Substitutions in a minibinder against a ribonuclease P protein

A binder at this site had to cover a hydrophobic patch while accommodating the positive charges around it. The target was the ribonuclease P protein component from the Parcubacteria group. Its F13, L14, L17, Y29, V52 and F91 offered nonpolar surface, bordered by R10, K18, K31, K56 and K93. All structures and outcomes here were computed, so they are predictions of binding and not measurements.

Target sequence: MLSRQNRIGRKLFLAVLKKGKNFSSENIYIKIADRGKLNGGEALPSPGFAFVVSAKVAKKATERNKLKRQARAITKNVLKSVGRDVYALVFFKPSIKGKKYGEIKVELENLYKKAKII

Starting binder sequence: MSREELLKLVEEGFKALAKGKDTENVKELAEILAKLIAKAKGFSGSYTAIAEAEKNSKGEPELVIFIYDLDSDEFEYYFLNPEEAKALIKAVQ

Backbone model:
């Protein structure tokens, strides 16, 4: 799992949401901003990640937490390969429902490559 | 704006987006939908809404709406195709 130092607070979350570049795949959407382009409040040991799962994606909190844990584990496995000083927001689309861990892993890693953060 | 006018705007906006036109009507539609969602959720006080029109990974038109309520720290987001946008209008209008 990602450590607490790689998580994003409210002010930085909003800044990335407003100013970040978006990248999309079939089931996942990400917004990414370079650290130097943000006027964020909280300093993070870059890179920072937030994983967001709406109730529309999964009604049960246990299901939402499972998706977040899977995404965190996938991201942790490639964290050393992150070559950019970025903050990233990762959103799941409703179509992710029922996807297996391996499918999520391939898709998320490919999206990170498309965004050139790995 | 009436329900019927909103549904027609959805049809026209998604058609324009499908033709690769980035029109002000599409952005206006997304902003109107964001306001309707915020109102339906009770986010009428202090909130930030961001609405974007784009194509999904299959090249299909999609509205992306982010709503953050500053008072409760609640966050909602939507990825809407034309049918989902119409359904949302019917549900909240």
């Amino acid at each position: 799992m990602l450590s607490r130092q790689n998580r994003i607070g409210r002010k930085l979350f909003l800044a990335v949401l407003k100013k970040g570049k978006n990248f999309s795949s079939e089931n996942i959407y990400i917004k990414i901003a370079d650290r130097g382009k943000l006027n964020g409040g909280e300093a993070l040991p870059s890179p920072g990640f937030a994983f967001v799962v709406s109730a529309k994606v999964a009604k049960k909190a246990t299901e939402r937490n499972k998706l977040k844990r899977q995404a965190r584990a996938i991201t942790k496995n490639v964290l050393k390969s992150v070559g950019r000083d970025v903050y990233a927001l990762v959103f799941f689309k409703p179509s992710i429902k029922g996807k297996k861990y391996g499918e999520i892993k391939v898709e998320l890693e490919n999206l990170y490559k498309k965004a050139k953060i790995i | 704006m009436s329900r019927e006018e909103l549904l027609k705007l959805v049809e026209e906006g998604f058609k324009a987006l499908a033709k690769g036109k980035d029109t002000e009507n599409v952005k206006e539609l997304a902003e109107i939908l964001a306001k309707l969602i915020a109102k339906a959720k009770g986010f009428s006080g202090s909130y930030t809404a961001i609405a974007e029109a784009e194509k999904n990974s299959k090249g299909e038109p999609e509205l992306v709406i982010f709503i953050y309520d500053l008072d409760s720290d609640e966050f909602e987001y939507y990825f809407l195709n034309p049918e989902e946008a119409k359904a949302l209008i019917k549900a909240v209008q």

The 93-residue binder met the target mainly through three strands, carrying I50, E52 and E54 on the first, F66 and Y68 on the second, and F75, Y77 and F79 on the third. Each design was made from, and compared with, the best sequence so far, called the parent sequence. Substitutions always refer to the binder.

V64H/L70Q/Y77D/F79M was a much poorer predicted binder. In the parent sequence, Y77 had hydrogen-bonded to the backbone of target V52, S54 and F92, while V64 and F79 lay against target Y29. Aspartate has neither the reach nor the ring of tyrosine, but the design yielded no reliable pose, so no single cause could be identified.

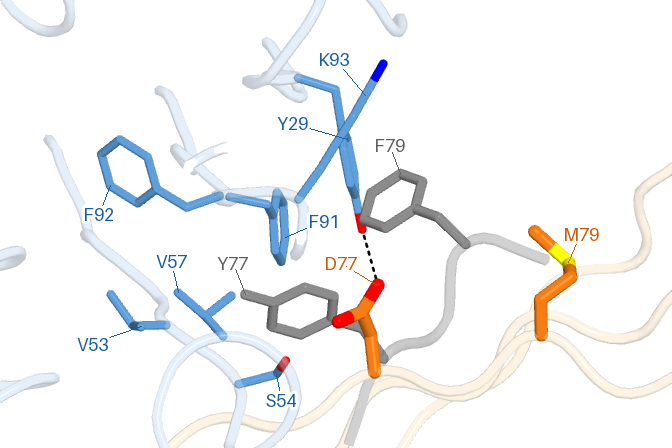
Y77D and F79M near target Y29, S54, F91, F92 and K93, with old side chains gray, new ones orange and target residues blue. Throughout, dashed lines are the polar contacts of just the one model drawn; the text goes by what most predictions agree on, which may be fewer bonds.

E54V/F79T gave a large predicted loss. Valine could not reproduce the hydrogen bond from binder E54 to target N22, and threonine offered less surface than F79 had presented to target Y29 and K93. These remain inferences, since this complex also could not be placed with confidence.

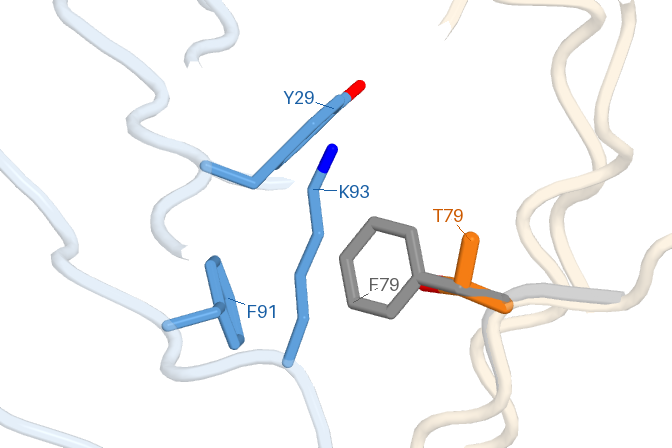
F79T, laid onto the earlier design's pose, near target Y29, F91 and K93.

S57T/Y78N/F79Q ranked far lower, again with an uncertain pose. Binder S57 had touched target E26, Y78 had rested on target K56, and F79 on target Y29 and K93. Aromatic rings pair well with a lysine's carbon chain, which small amides probably cover less effectively.

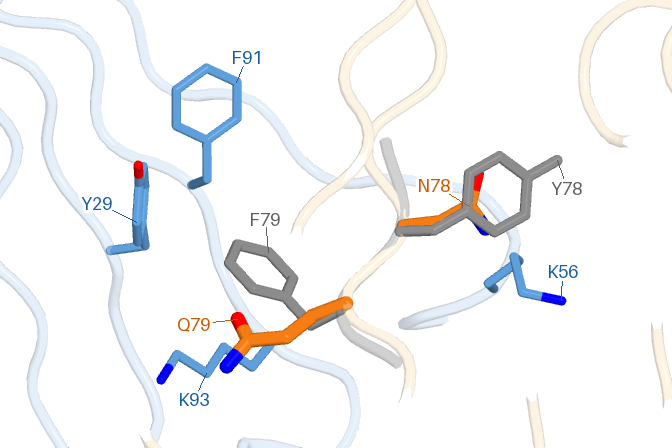
F79Q and Y78N, laid onto the earlier design's pose, near target Y29, K56, F91 and K93.

For T48Y/D73Q, the predicted effect was negative. The tyrosine settled against target K18, which T48 had only grazed. Neutral glutamine, however, gave up the salt bridge from D73 to target R10, and binder L70 lost its backbone hydrogen bond to that arginine. The added packing apparently did not compensate.

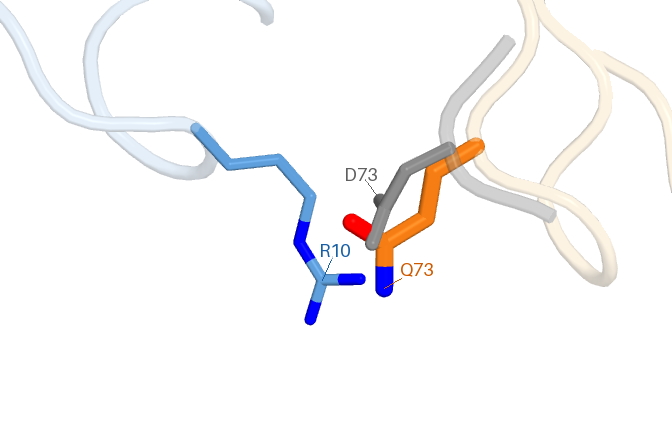
D73Q beside target R10.

A51V/F66H/F75L ranked lower. Position 51 had no lasting contact before or after. On the second strand, histidine lost the contact F66 had made with target K31, while leucine at 75 kept target F13 and F91 but not L17 or V52. Binder E52 also moved its hydrogen bond from target Y29 to N22, suggesting a disturbed central fit.

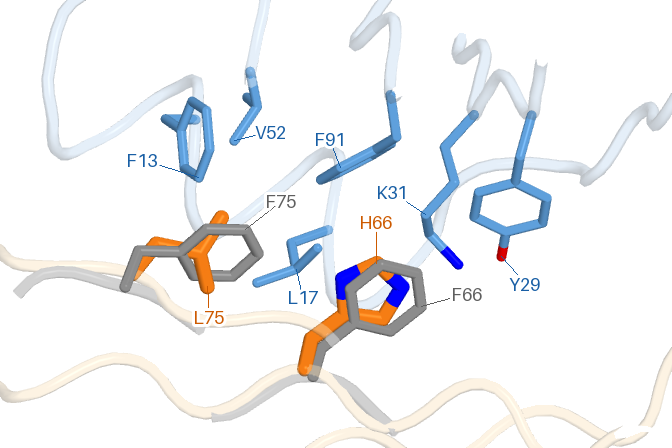
F75L and F66H among target F13, L17, Y29, K31, V52 and F91.

G13A/E54D was a better predicted binder and became the parent sequence. The shorter acid exchanged a hydrogen bond to target N22 for one to S24 and came to lie against target Y29, although binder E62 lost its salt bridge to target K93. A13, away from the interface, may have steadied the first helix, since alanine favors helices more than glycine does. Either substitution could have been responsible.

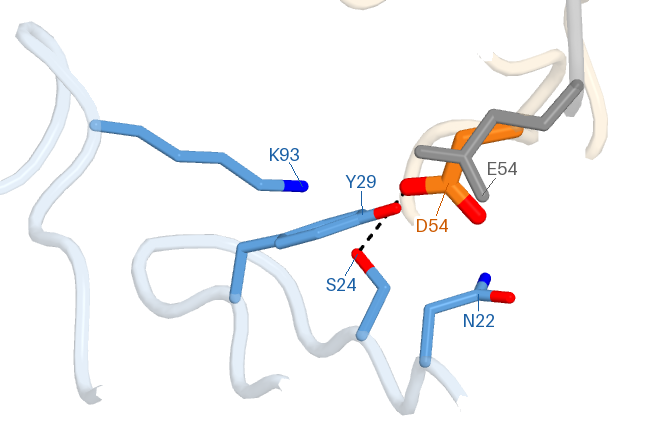
E54D near target N22, S24, Y29 and K93.

E52K/L70A/F75Y produced a large predicted loss. Binder E52 had formed a salt bridge with target K31 and a hydrogen bond with Y29; lysine instead brought two positive charges together. A70 no longer held target R10, and tyrosine at 75 retained only target V52, perhaps because its hydroxyl suited the nonpolar patch poorly.

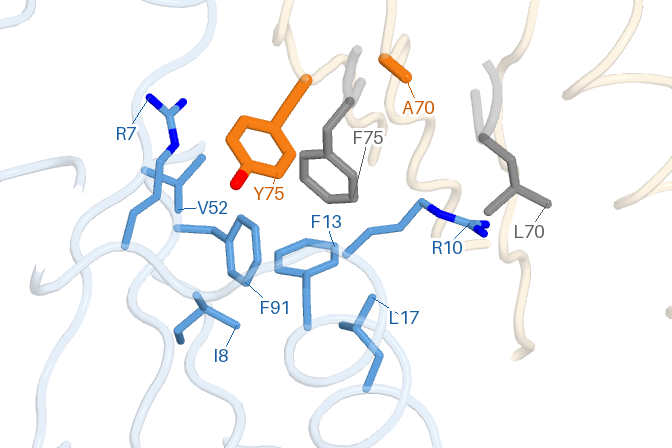
F75Y and L70A near target R10, F13, L17, V52 and F91.

D73E/Y77W/F79I ranked far below the parent sequence. Glutamate preserved the salt bridge to target R10. Tryptophan found target Y29, K93 and the K56 backbone, but without a hydroxyl it lost the hydrogen bonds Y77 had made to the backbone of target V52, S54 and F92. Isoleucine at 79 also let go of target Y29. The larger ring at 77 seemed a poor exchange for precise hydrogen bonding.

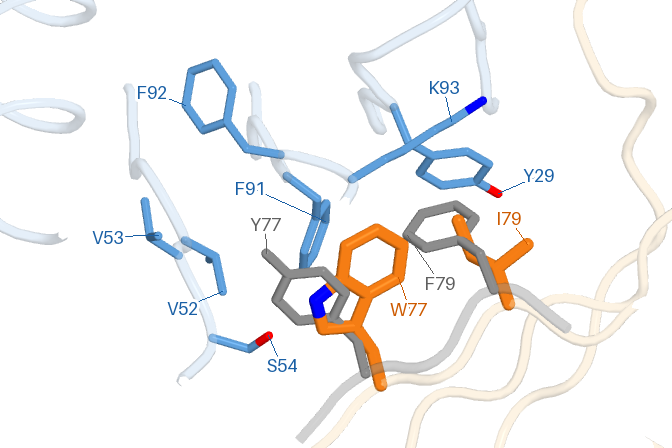
Y77W and F79I near target Y29, V52, S54, F91, F92 and K93.

E31S/I32A/V92A brought a predicted gain and was carried forward. None of these positions, two in the second helix and one near the C-terminus, touched the target steadily before or after. Elsewhere, binder E76 gained a salt bridge and Y77 a backbone hydrogen bond with target K56, while binder Y68 and L70 lost some packing. Any benefit was presumably indirect.

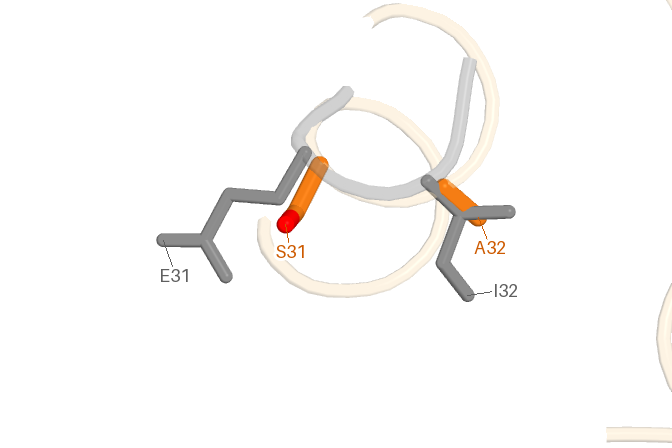
E31S and I32A, with no target residue close enough to be drawn.

The predicted effect of Y68D/D73Y/F75T was negative. The salt bridge to target R10 moved from binder position 73 to 68, so that charge still had a partner. Threonine, though, merely brushed target F13, where F75 had covered F13, L17, V52 and F91. Uncovering this hydrophobic patch was a plausible cost.

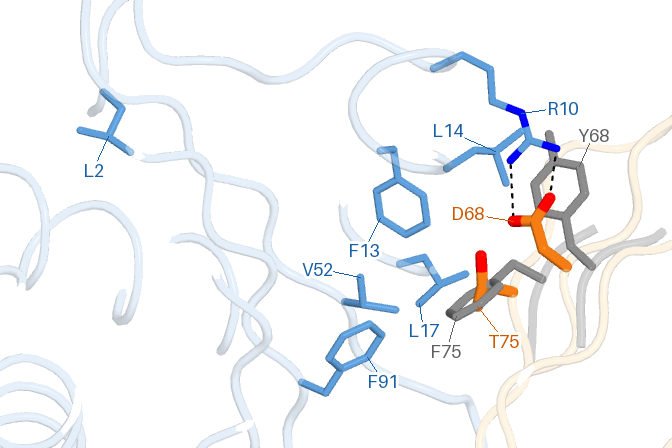
F75T and Y68D near target R10, F13, L14, L17, V52 and F91.

I50V/E62L/F66H/F75L was a far poorer predicted binder. Valine kept the contacts of I50 with target L17 and K18, and position 62 stayed clear of the target. H66 and L75 shed the same contacts as when previously paired, and binder E52 again lost its hydrogen bond to target Y29. The salt bridge from binder E76 to target K56 also disappeared.

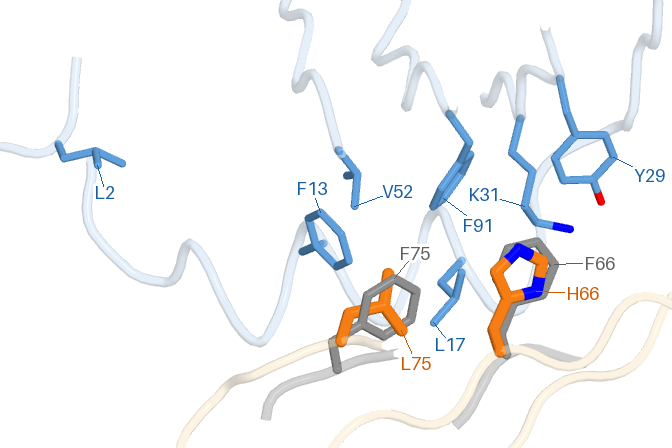
F75L and F66H among target F13, L17, Y29, K31, V52 and F91.

With D54T/L70T/F75Y/E76Y, the design ranked much lower. Removing the two acids cost salt bridges to target K93 and K56 and hydrogen bonds to target S24 and S54, which likely mattered on so basic a surface. Tyrosine at 75 again covered little of the patch, this time only target F13. Position 70 made no steady contact either way.

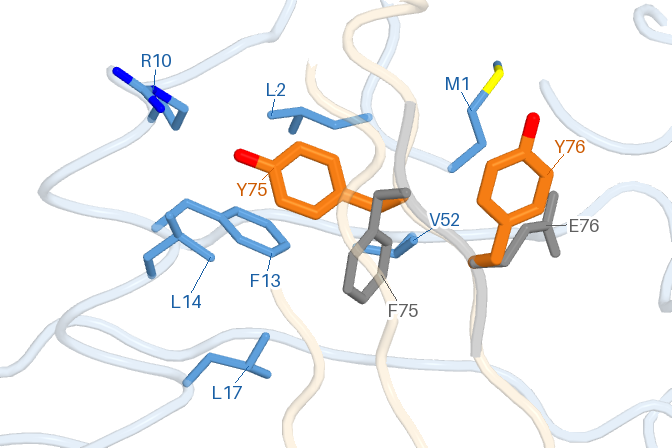
F75Y and E76Y near target R10, F13, L14, L17 and V52.

E52L/L70D led to a large predicted loss. Leucine could make neither the salt bridge to target K31 nor the hydrogen bond to Y29, and it hardly packed in their place. D70 only skimmed target R10, and binder D54 lost its links to target S24 and K93. Together with E52K, this suggested that position 52 needed its acid.

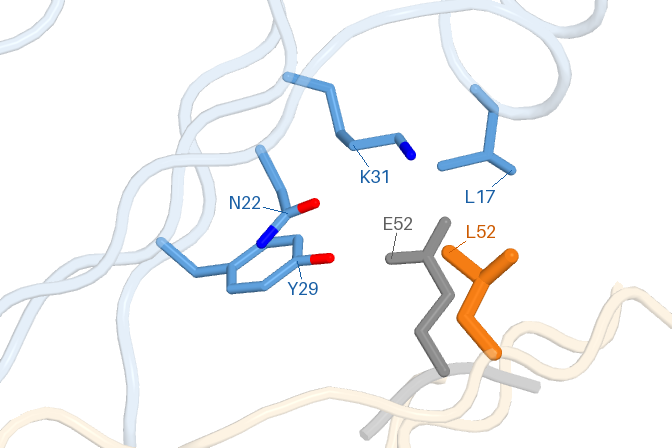
E52L near target L17, N22, Y29 and K31.

E74L/F75S/F79W ranked far lower. Position 74 remained out of contact, and tryptophan kept the packing of F79 on target Y29 and K93. Serine at 75 was probably too small and polar, leaving only faint contact with target F13 and V52. Binder E76 and Y77 also lost their bonds to target K56.

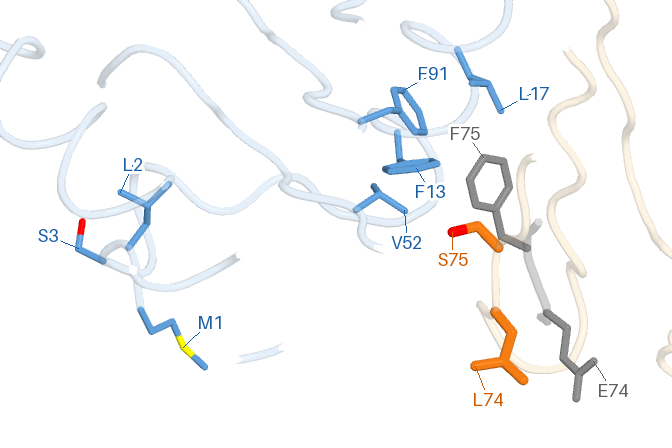
F75S and E74L near target F13, L17, V52 and F91.

I50A/E74K/F75L was a poorer predicted binder. Alanine scarcely reached target L17, where I50 had packed against both L17 and K18, and K74 found no partner. Because L75 also withdrew from target L17, that hydrophobic side chain lost cover from two directions, a possible reason for the result.

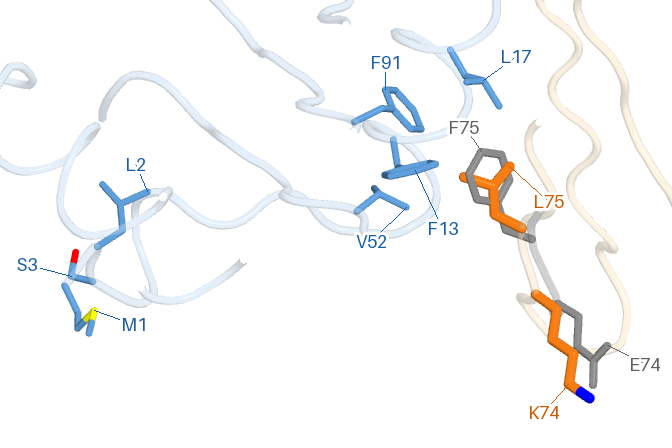
F75L and E74K near target F13, L17, V52 and F91.

For S57Y/F75L/F79V, the predicted effect was strongly negative. The loop tyrosine added target S25 to the existing contact with E26, and L75 held target F13 and F91 as in earlier designs. Valine at 79 left target Y29 and almost lost K93. Binder E52 and D54 also parted from target Y29, so stripping that ring of neighbors may have been the main cost.

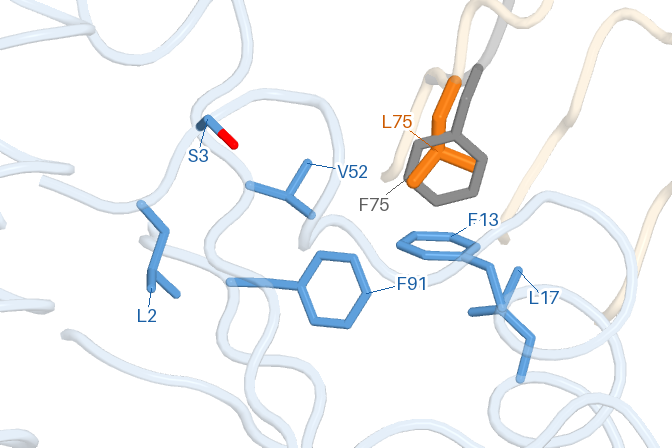
F75L near target F13, L17, V52 and F91.

E28N/A53P/K55R/F75L ranked higher and became the parent sequence. N28 lay away from the target, and P53 and R55 only grazed target N22 and S24, as their predecessors had. L75 again kept just target F13 and F91, so the contacts did not explain the gain. Leucine was evidently tolerable with binder I50, F66 and F79 intact, and could not simply be blamed for the earlier losses.

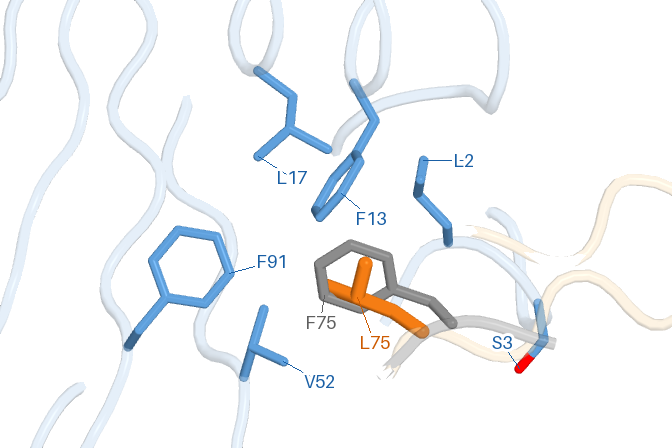
F75L near target F13, L17, V52 and F91.

I50V/F66M/F79W gave a predicted loss. Valine no longer reached target K18, and methionine, like histidine, missed the contact F66 had made with target K31. W79 retained target Y29 and K93, but binder E76 and Y77 again lost their bonds to target K56. Hydrophobic character alone did not seem to preserve the fit.

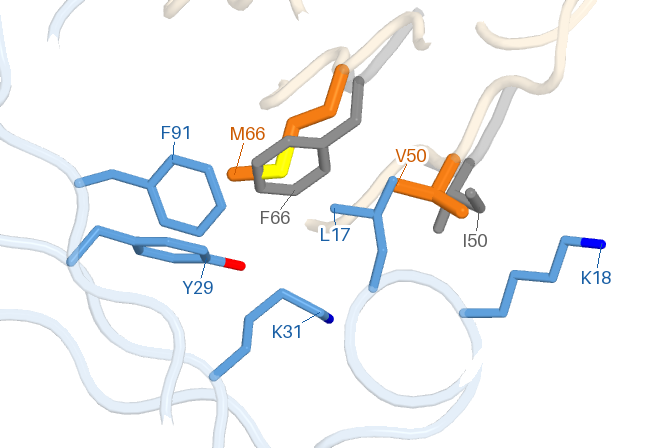
F66M and I50V near target L17, K18, Y29, K31 and F91.

S57G/F66L/L70M ranked below the parent sequence. Glycine nearly lost target E26, and M70 gave up the packing and backbone hydrogen bond that L70 had made with target R10. Leucine at 66 kept target L17 and F91 but neither Y29 nor K31, suggesting that the flat phenyl ring spanned this surface better.

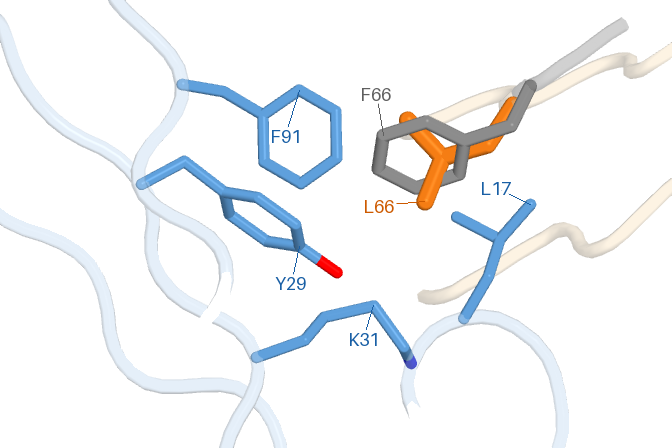
F66L near target L17, Y29, K31 and F91.

The best design overall combined G13A/E54D, E31S/I32A/V92A and E28N/A53P/K55R/F75L. It was a far better predicted binder than the start, with a confidently modelled interface.

Final binder sequence: MSREELLKLVEEAFKALAKGKDTENVKNLASALAKLIAKAKGFSGSYTAIAEPDRNSKGEPELVIFIYDLDSDELEYYFLNPEEAKALIKAAQ

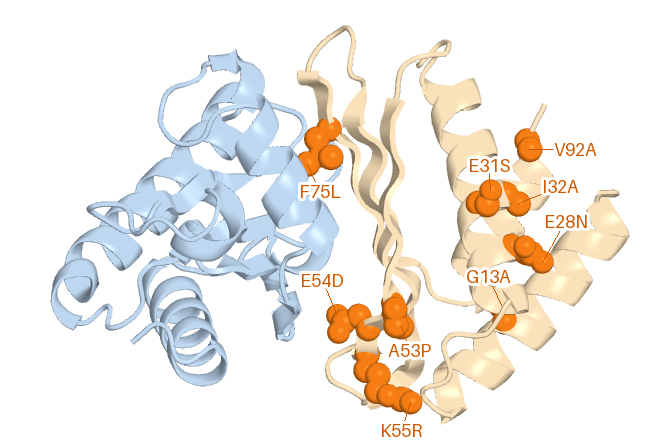
The final complex, with the target pale blue, the binder pale orange and side chains that differ from the start as orange spheres.

Since substitutions always came in groups, the preferences at single positions are inferred. The predictions favored a hydrophobic center of binder I50, F66 and F79 over target L17, Y29 and F91, with phenylalanine or leucine at 75 against target F13. They favored tyrosine at 77, able both to pack and to hydrogen-bond to the target backbone, and retained Y68 and L70 near target R10. Around this center they favored acids: binder E52 for target K31 and Y29, D54 for S24, D73 for R10 and E76 for K56. They disfavored removing or reversing those charges, placing small or hydroxyl-bearing residues at 75, and replacing the phenyl rings at 66 and 79.